The target is a protein containing an Activator of Hsp90 ATPase homologue 1/2-like C-terminal domain: MSTQALPDIRKTILVHAPLQKVWEAVSTPEGLAAWFMPGNLQPVAGHEFILEAGPFGQSPCKVLEVEPEKRLSFAWGKDWTLTFELVQQGDQVEFTLIHSGWTAEQLTEFGEPHELVRGRMDGGWSGIVKKLSAFLEG

The starting design is a 67-residue minibinder with three helices: SFVEELLELLDILLERLKDRASKDVVSEAADLINEIKSMYKNGEDPDDVRSEGLILIFQMVKFLESQ

Predicted complex (target, then binder):
């Protein structure tokens, strides 16, 4: 049985907000809590942090890359990496969210195929990036 | 639809949770899922349903991963 990477989930939006404000929204605990999940992220490569999962406790993460006002990525559990990319586009910021770590023919640790889980999550990310836009522009 | 696909994954995760979590955690997960289903049934903004649903999916997935 061959193992083959599935495409990353990628969601790109244009945000009418200053680059620094977009960066703060995606790189600080206060920012993440407003549109994603509460936790204690610090934008420092190698920093281990948690995302609060309500009644399910705390979810461990680790910052992988930090380029201020350009890129932040973190490992989320065993399989997943989330990446936030920012590109200034005139008076807007192009924000891209990338959810990676998908492998064809593999099961998640809870026994479901990666293909099924990825497919069912894709639309949810569209909702979440719209929350980021609403937070920054509102 | 995207919302229905999200709701199906939530139901799958709940079944997996029953074997790995206390009754209290399973009950709370079921209640949260029902809240999201009510948002959908009541015609709330599909983007709100999708975002709340995906956040719950992450919480459940990472809990199951840790068990």
């Amino acid at each position: 049985m061959s193992t083959q990477a599935l495409p990353d989930i990628r969601k790109t939006i244009l945000v009418h907000a200053p680059l620094q404000k977009v960066w703060e929204a995606v790189s600080t605990p206060e920012g993440l809590a407003a549109w994603f999940m509460p936790g204690n992220l610090q934008p420092v490569a190698g920093h281990e942090f948690i995302l609060e999962a309500g009644p399910f406790g705390q979810s461990p993460c680790k910052v992988l890359e930090v380029e201020p006002e350009k890129r932040l990525s973190f490992a989320w559990g065993k399989d997943w990496t989330l990446t936030f990319e920012l590109v200034q586009q005139g008076d807007q910021v192009e924000f891209t969210l990338i959810h990676s770590g998908w492998t064809a023919e593999q099961l998640t640790e809870f026994g479901e195929p990666h293909e099924l889980v990825r497919g069912r999550m894709d639309g949810g990310w569209s909702g979440i990036v719209k929350k980021l836009s609403a937070f920054l522009e509102g | 639809s995207f919302v229905e696909e999200l709701l199906e994954l939530l139901d799958i995760l709940l079944e997996r949770l029953k074997d790995r979590a206390s009754k209290d955690v399973v009950s709370e997960a079921a209640d949260l899922i029902n809240e999201i289903k009510s948002m959908y049934k009541n015609g709330e903004d599909p983007d709100d349903v999708r975002s709340e649903g995906l956040i719950l999916i992450f919480q459940m997935v990472k809990f199951l991963e840790s068990q």

The site centres on a hydrophobic pocket lined by target Phe36, Trp76, Trp80, Met121 and Trp125. Binder helix 3 lies across it and along the target helix bearing Gly124, Gly127 and Lys130. Helix 1 meets target Phe110, Glu112 and Arg120, while helix 2 covers target Pro55 and Phe56.

No experiment stands behind the structures or binding outcomes here; all are computed predictions. Each variant is made from the best design so far, called the working design, and compared with it.

## Variant 1: S51A

Binder Ser51, in helix 3, rests against target Gly127 and Ile128. The prediction is that S51A strengthens binding, so it is carried forward. Ala51 keeps these neighbours and adds target Lys131. Alanine probably suits this close approach because it stays small, favors a helix and has no hydroxyl to bury.

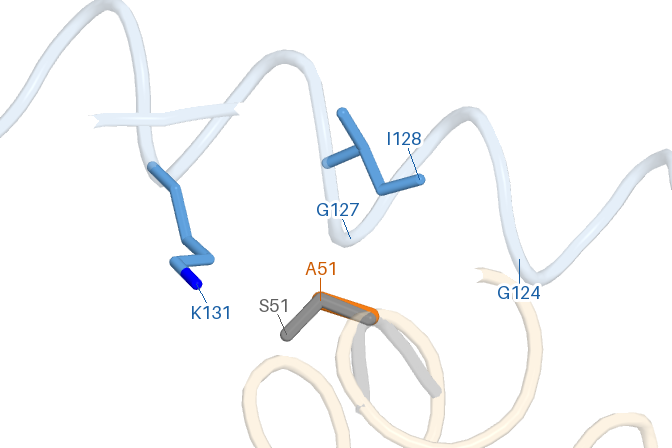
S51A, with the old side chain in gray, the new one in orange, and target Gly124, Gly127, Ile128 and Lys131 in blue. Only one of the repeated predictions is pictured each time, with dashes for its possible hydrogen bonds; some don't hold up in repeat predictions, and the text doesn't count them.

## Variant 2: L13M

Binder Leu13, in helix 1, touches target Phe110. With L13M, predicted binding comes out weaker than for the working design, and leucine stays. Met13 touches the same ring, so the contacts offer little explanation; a more flexible chain may cost more to hold in place.

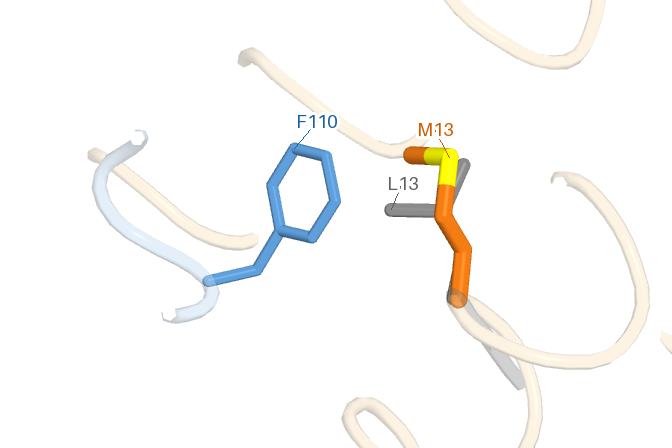
L13M beside target Phe110.

## Variant 3: E65Y

Near the end of helix 3, binder Glu65 hydrogen-bonds to the backbone of target Lys78, close to the target's acidic Asp79 and Glu109. E65Y compromises predicted affinity and is set aside. Tyr65 hydrogen-bonds to target Asp79, but the Lys78 bond disappears, as does the bond from binder Lys62 to the target Trp76 backbone. These bonds may be worth more than relief from charge repulsion.

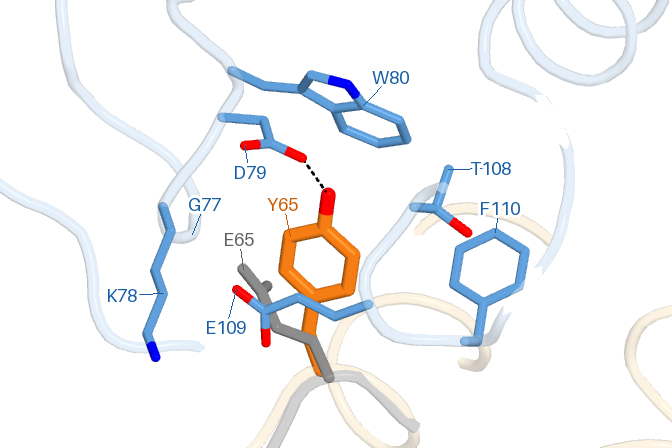
E65Y near target Gly77, Lys78, Asp79 and Glu109.

## Variant 4: F58L

Binder Phe58 projects from helix 3 into the central pocket, touching its lining and target His99. The F58L variant is a keeper, predicted to bind better. Leu58 gives up His99 but retains target Phe36, Trp76, Trp80, Met121 and Trp125, and binder Leu17 now reaches target Phe56. A smaller hydrophobic residue may let the binder seat more comfortably.

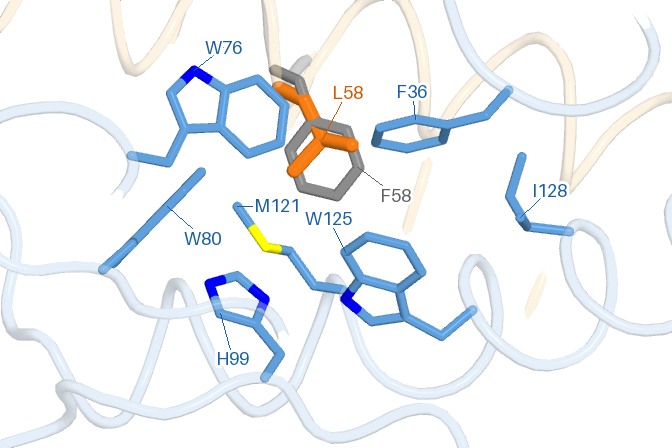
F58L among target Phe36, Trp76, Trp80, His99, Met121 and Trp125.

## Variant 5: L9F+R16K+R50G

In helix 1, binder Leu9 touches target Val117 and Arg120, while binder Arg16 bonds to the target Phe110 backbone and pairs with Glu112. Binder Arg50, in helix 3, sits near the like charge of target Lys130.

Consider L9F+R16K+R50G: relative to the working design, predicted affinity is raised, and all three are carried forward. Phe9 adds target Leu116, Lys16 preserves the hydrogen bond and salt bridge, and Gly50 removes the repulsion, with binder Asp45 now pairing with target Lys130. Broader packing and better charge matching are both plausible, but no single substitution can be credited.

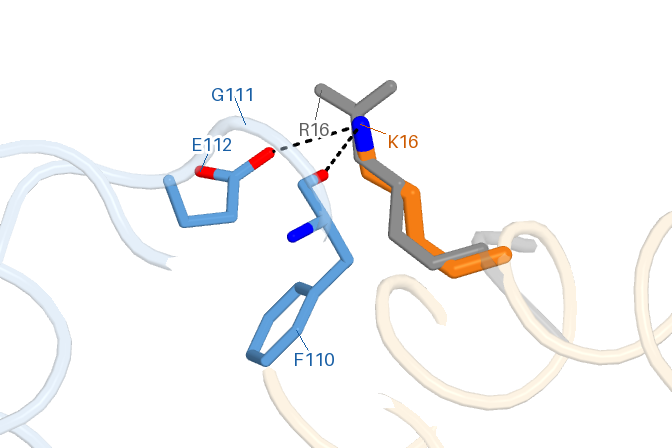
R16K beside target Phe110, Gly111 and Glu112.

## Variant 6: F9Y+E28D+I55H

Binder Phe9 lies on target Leu116, Val117 and Arg120. Binder Glu28, in helix 2, meets target Pro55, and binder Ile55, in helix 3, meets target Phe36, Met37 and Ile128. The expectation is that F9Y+E28D+I55H weakens binding, so it is dropped.

Asp28 still reaches target Pro55. Tyr9 and His55 gain hydrogen bonds to target Glu112 and the Phe36 backbone but lose Val117 and Ile128, respectively. The polar bonds may not repay the lost packing, though the effects cannot be separated.

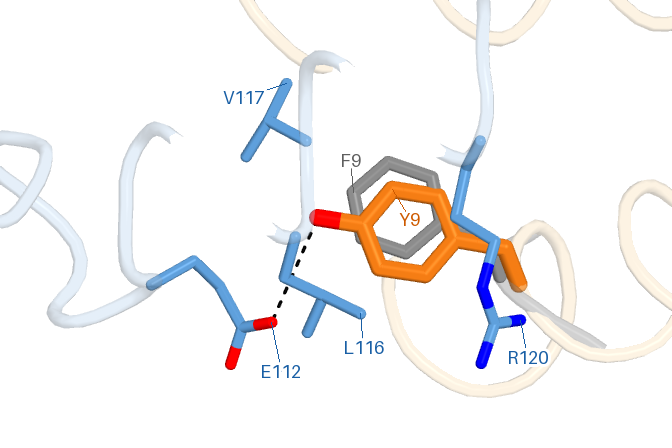
F9Y with target Glu112, Leu116, Val117 and Arg120.

## Variant 7: F63M

Binder Phe63, in helix 3, leans on target Phe56. With F63M, computed binding comes out about equal to that of the working design, which keeps phenylalanine. Met63 holds the same contact, suggesting that an aromatic ring is optional here.

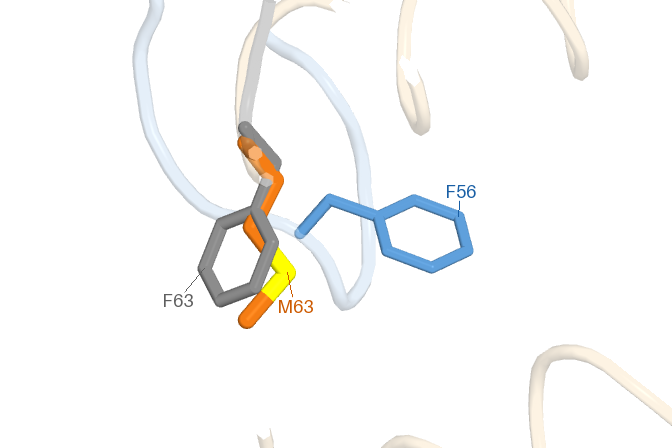
F63M next to target Phe56.

## Variant 8: F9Q+L54M+L64S

Binder Phe9 covers target Leu116, Val117 and Arg120. In helix 3, binder Leu54 contacts target Met121, Gly124, Trp125 and Ile128, and binder Leu64 contacts target Phe110. F9Q+L54M+L64S compromises modelled affinity and is not kept.

Gln9 retains only target Arg120, Met54 trades target Trp125 for Arg120, and Ser64 makes no lasting contact. Reduced hydrophobic coverage is the likely cost, although each substitution's share is unknown.

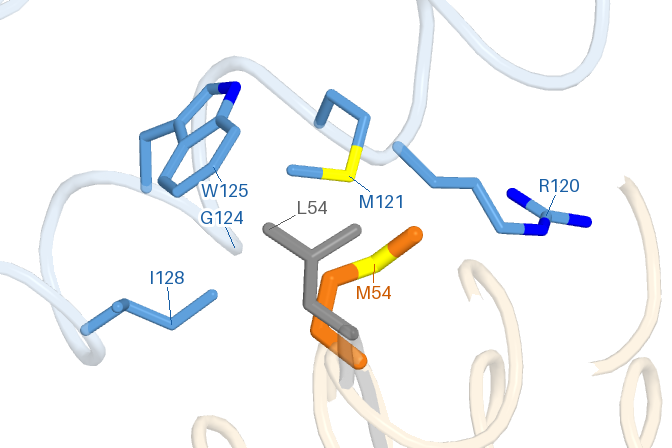
L54M among target Arg120, Met121, Gly124, Trp125 and Ile128.

## Variant 9: L58F+Q59I+V61I

Along binder helix 3, Leu58 fills the pocket, Gln59 touches target Met37, Ala53 and Phe56, and Val61 touches target Trp80 and Phe110. The L58F+Q59I+V61I variant is one to drop, predicted to bind far worse.

Both isoleucines keep their predecessors' partners, but Phe58 exchanges target Phe36 for His99, and binder Glu65 loses its hold on target Lys78. Added bulk may displace the helix. Variant 4 suggests that phenylalanine contributes, without showing that it causes the whole decline.

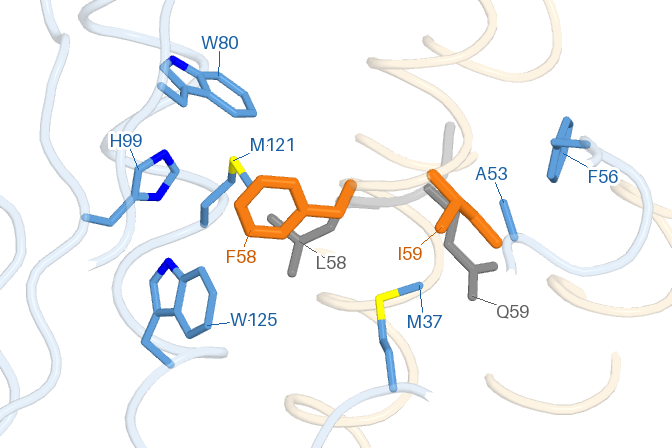
L58F+Q59I with target Met37, Ala53, Phe56, Trp80, His99, Met121 and Trp125.

## Variant 10: V25I

Binder Val25, in helix 2, sits against target Phe56. Consider V25I: predicted affinity is neither raised nor lowered, so valine remains. Ile25 meets the same ring, and its extra carbon finds no new partner.

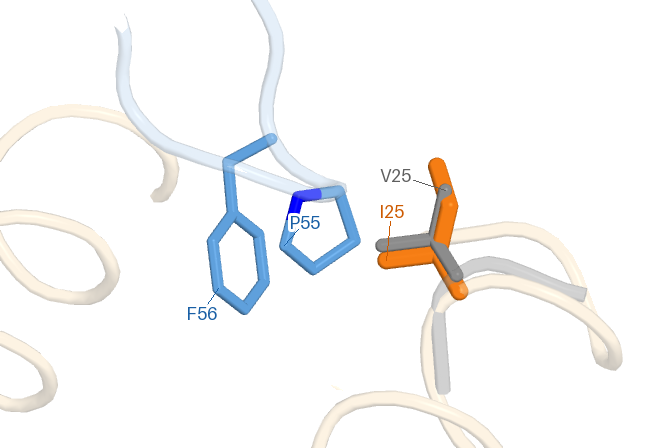
V25I beside target Pro55 and Phe56.

## Variant 11: G50E

Binder Gly50 only grazes target Gly124. The prediction is that G50E weakens binding, and glycine stays. Glu50 merely brushes target Gly123, Gly124 and Gly127, while the salt bridge from binder Asp45 to target Lys130 is lost. A carboxylate probably gains nothing against this glycine-rich surface and may disturb nearby charge pairs.

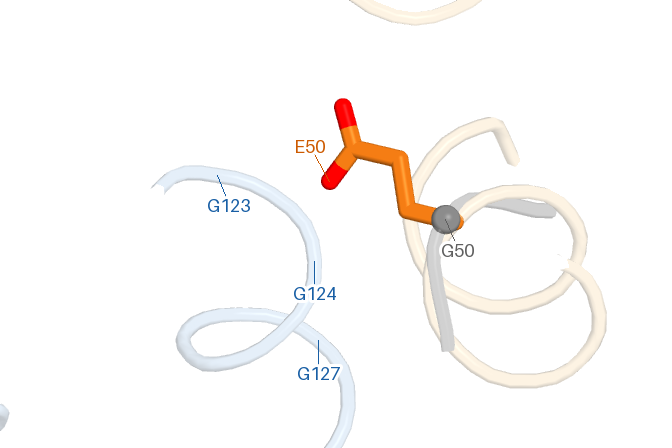
G50E facing target Gly123, Gly124 and Gly127.

## Variant 12: L6Q+I55K+I57M

Binder Leu6, in helix 1, skims target Arg120 and Gly124. In binder helix 3, Ile55 touches target Phe36, Met37 and Ile128, and Ile57 touches target Met121. With L6Q+I55K+I57M, modelled binding comes out about equal, and the working design stands.

Gln6 remains peripheral, Lys55 keeps only target Ile128, and Met57 adds target Arg120, which also forms a salt bridge with binder Glu5. Gains and losses may cancel.

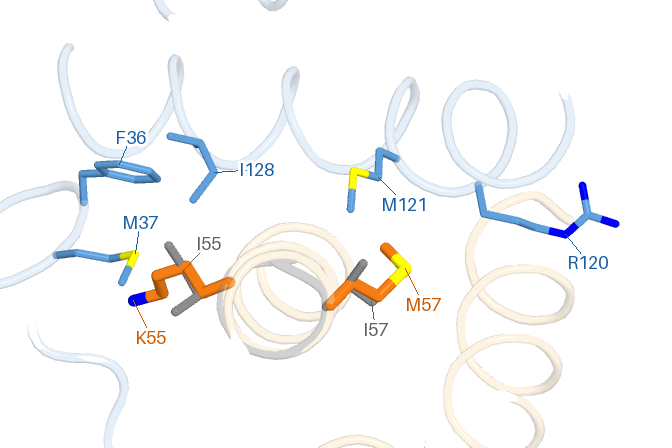
I55K+I57M with target Phe36, Met37, Arg120, Met121 and Ile128.

## Variant 13: L6G+D47L+E52M

Binder Leu6 makes only glancing contact, while binder Asp47 and Glu52, in helix 3, form salt bridges with target Lys130 and Lys131, respectively. L6G+D47L+E52M leaves predicted affinity about the same and is not adopted.

Gly6 and Met52 have no stable partner, and Leu47 lies against target Ser126, Gly127 and Lys130. Binder Asp48 now pairs with that lysine, perhaps compensating for the lost bridges.

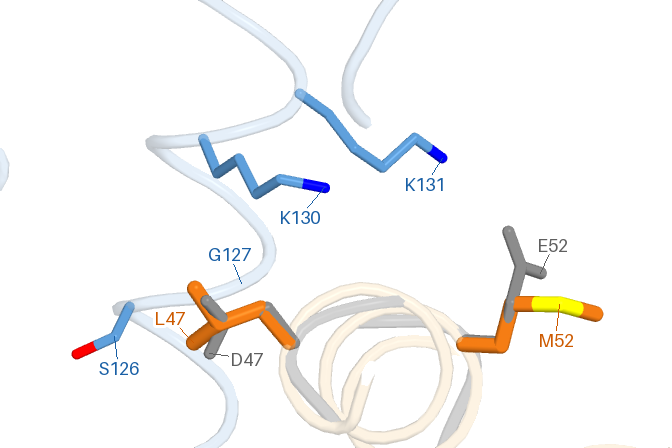
D47L+E52M near target Ser126, Gly127, Lys130 and Lys131.

## Variant 14: E5D

Binder Glu5, in helix 1, rests on target Arg120 and hydrogen-bonds to it through the binder backbone. The E5D variant brings no predicted gain or loss, so glutamate stays. Asp5 loses the packing but keeps the bond, which presumably depends little on side-chain length.

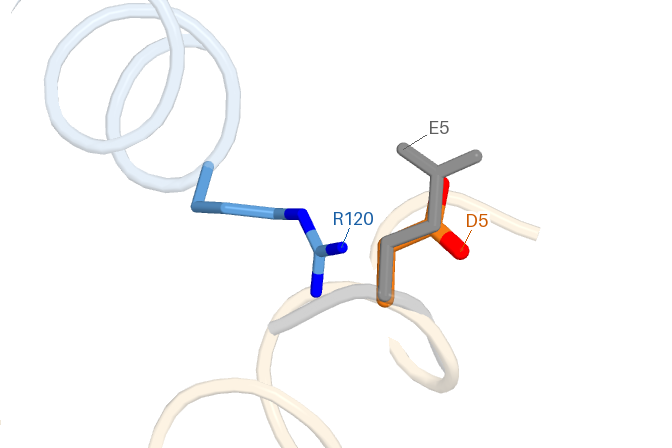
E5D beside target Arg120.

## Variant 15: V61W

Binder Val61 nestles against target Trp80 and Phe110. Consider V61W: relative to the working design, computed affinity is lowered, and valine is retained. Trp61 additionally reaches target Gln106, Leu107, Val117 and Met121, yet binder Lys16 loses its salt bridge to target Glu112 and binder Phe9 leaves target Leu116. The large ring may make its contacts by pushing helix 1 out of position.

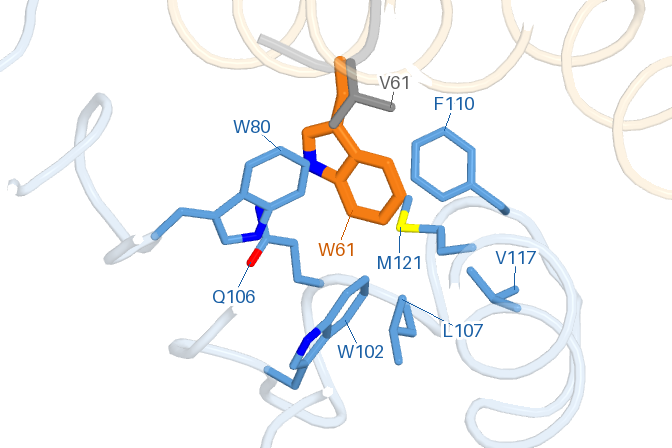
V61W among target Trp80, Gln106, Leu107, Phe110, Val117 and Met121.

## Variant 16: Q59L

Binder Gln59 contacts target Met37, Ala53 and Phe56. The expectation is that Q59L leaves binding essentially unchanged, so glutamine remains. Leu59 has the same neighbours, suggesting that the position relies on packing more than on the amide.

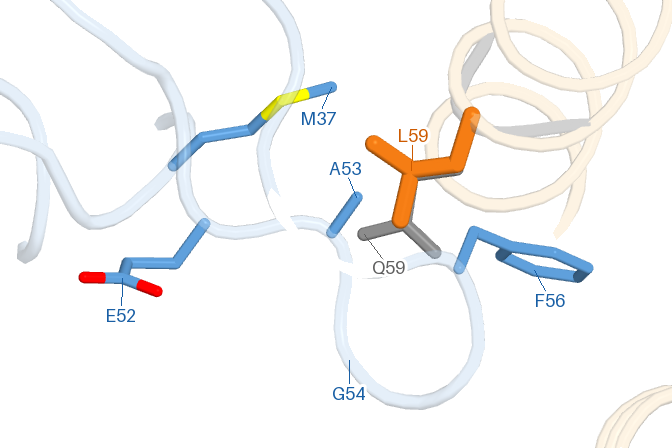
Q59L with target Met37, Ala53 and Phe56.

## Variant 17: R20S

Binder Arg20, in helix 1, lies against target Phe110. With R20S, predicted binding comes out about equal, and arginine stays. Ser20 makes no persistent contact; binder Leu13, Lys16, Val61 and Leu64 probably cover that ring well enough.

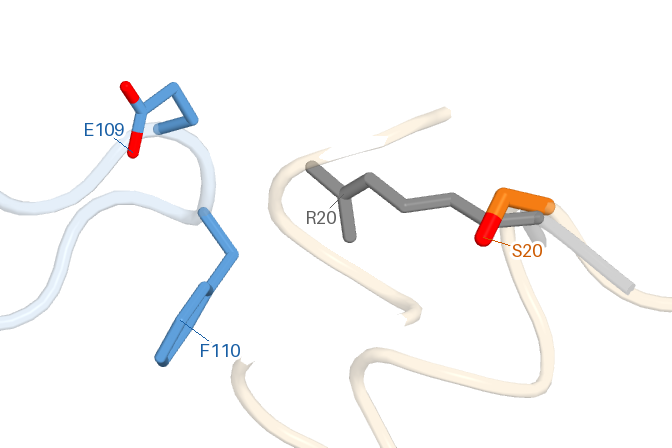
R20S near target Glu109 and Phe110.

## What the target wants

The best design carries L9F+R16K+R50G+S51A+F58L and is predicted to bind far better than the start, with a confidently modelled interface: SFVEELLEFLDILLEKLKDRASKDVVSEAADLINEIKSMYKNGEDPDDVGAEGLILILQMVKFLESQ

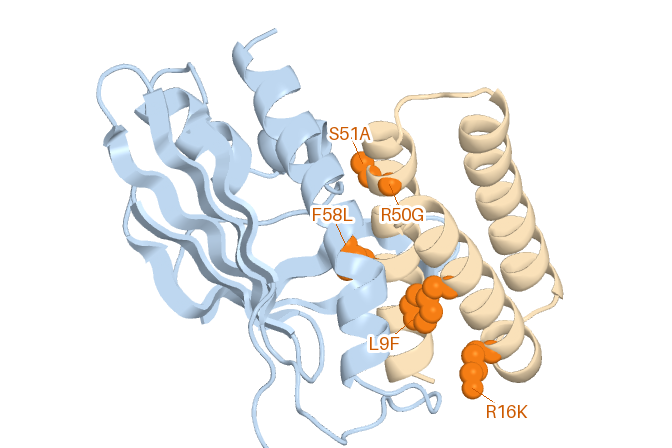
The final complex, with the target in pale blue, the binder in pale orange and the side chains that differ from the start as orange spheres.

The predictions favor a closely fitting hydrophobic face on binder helix 3: leucine at 58 in the pocket and valine at 61, supported by Leu54, Ile55 and Leu64. Opposite the target's glycine-rich helix, they favor small, uncharged residues, with glycine at 50 and alanine at 51.

On binder helix 1, the favored combination has Phe9, Leu13 and a positive residue at 16 that pairs with target Glu112. At the end of helix 3, binder Glu65 supplies a hydrogen bond to the target backbone. Binder positions 5, 20, 25, 59 and 63 each tolerate the substitution tried alone.

The predictions disfavor large aromatic residues at binder positions 58 and 61, glutamate at 50, tyrosine at 65, and combinations that give up hydrophobic coverage of target Val117 or Phe110.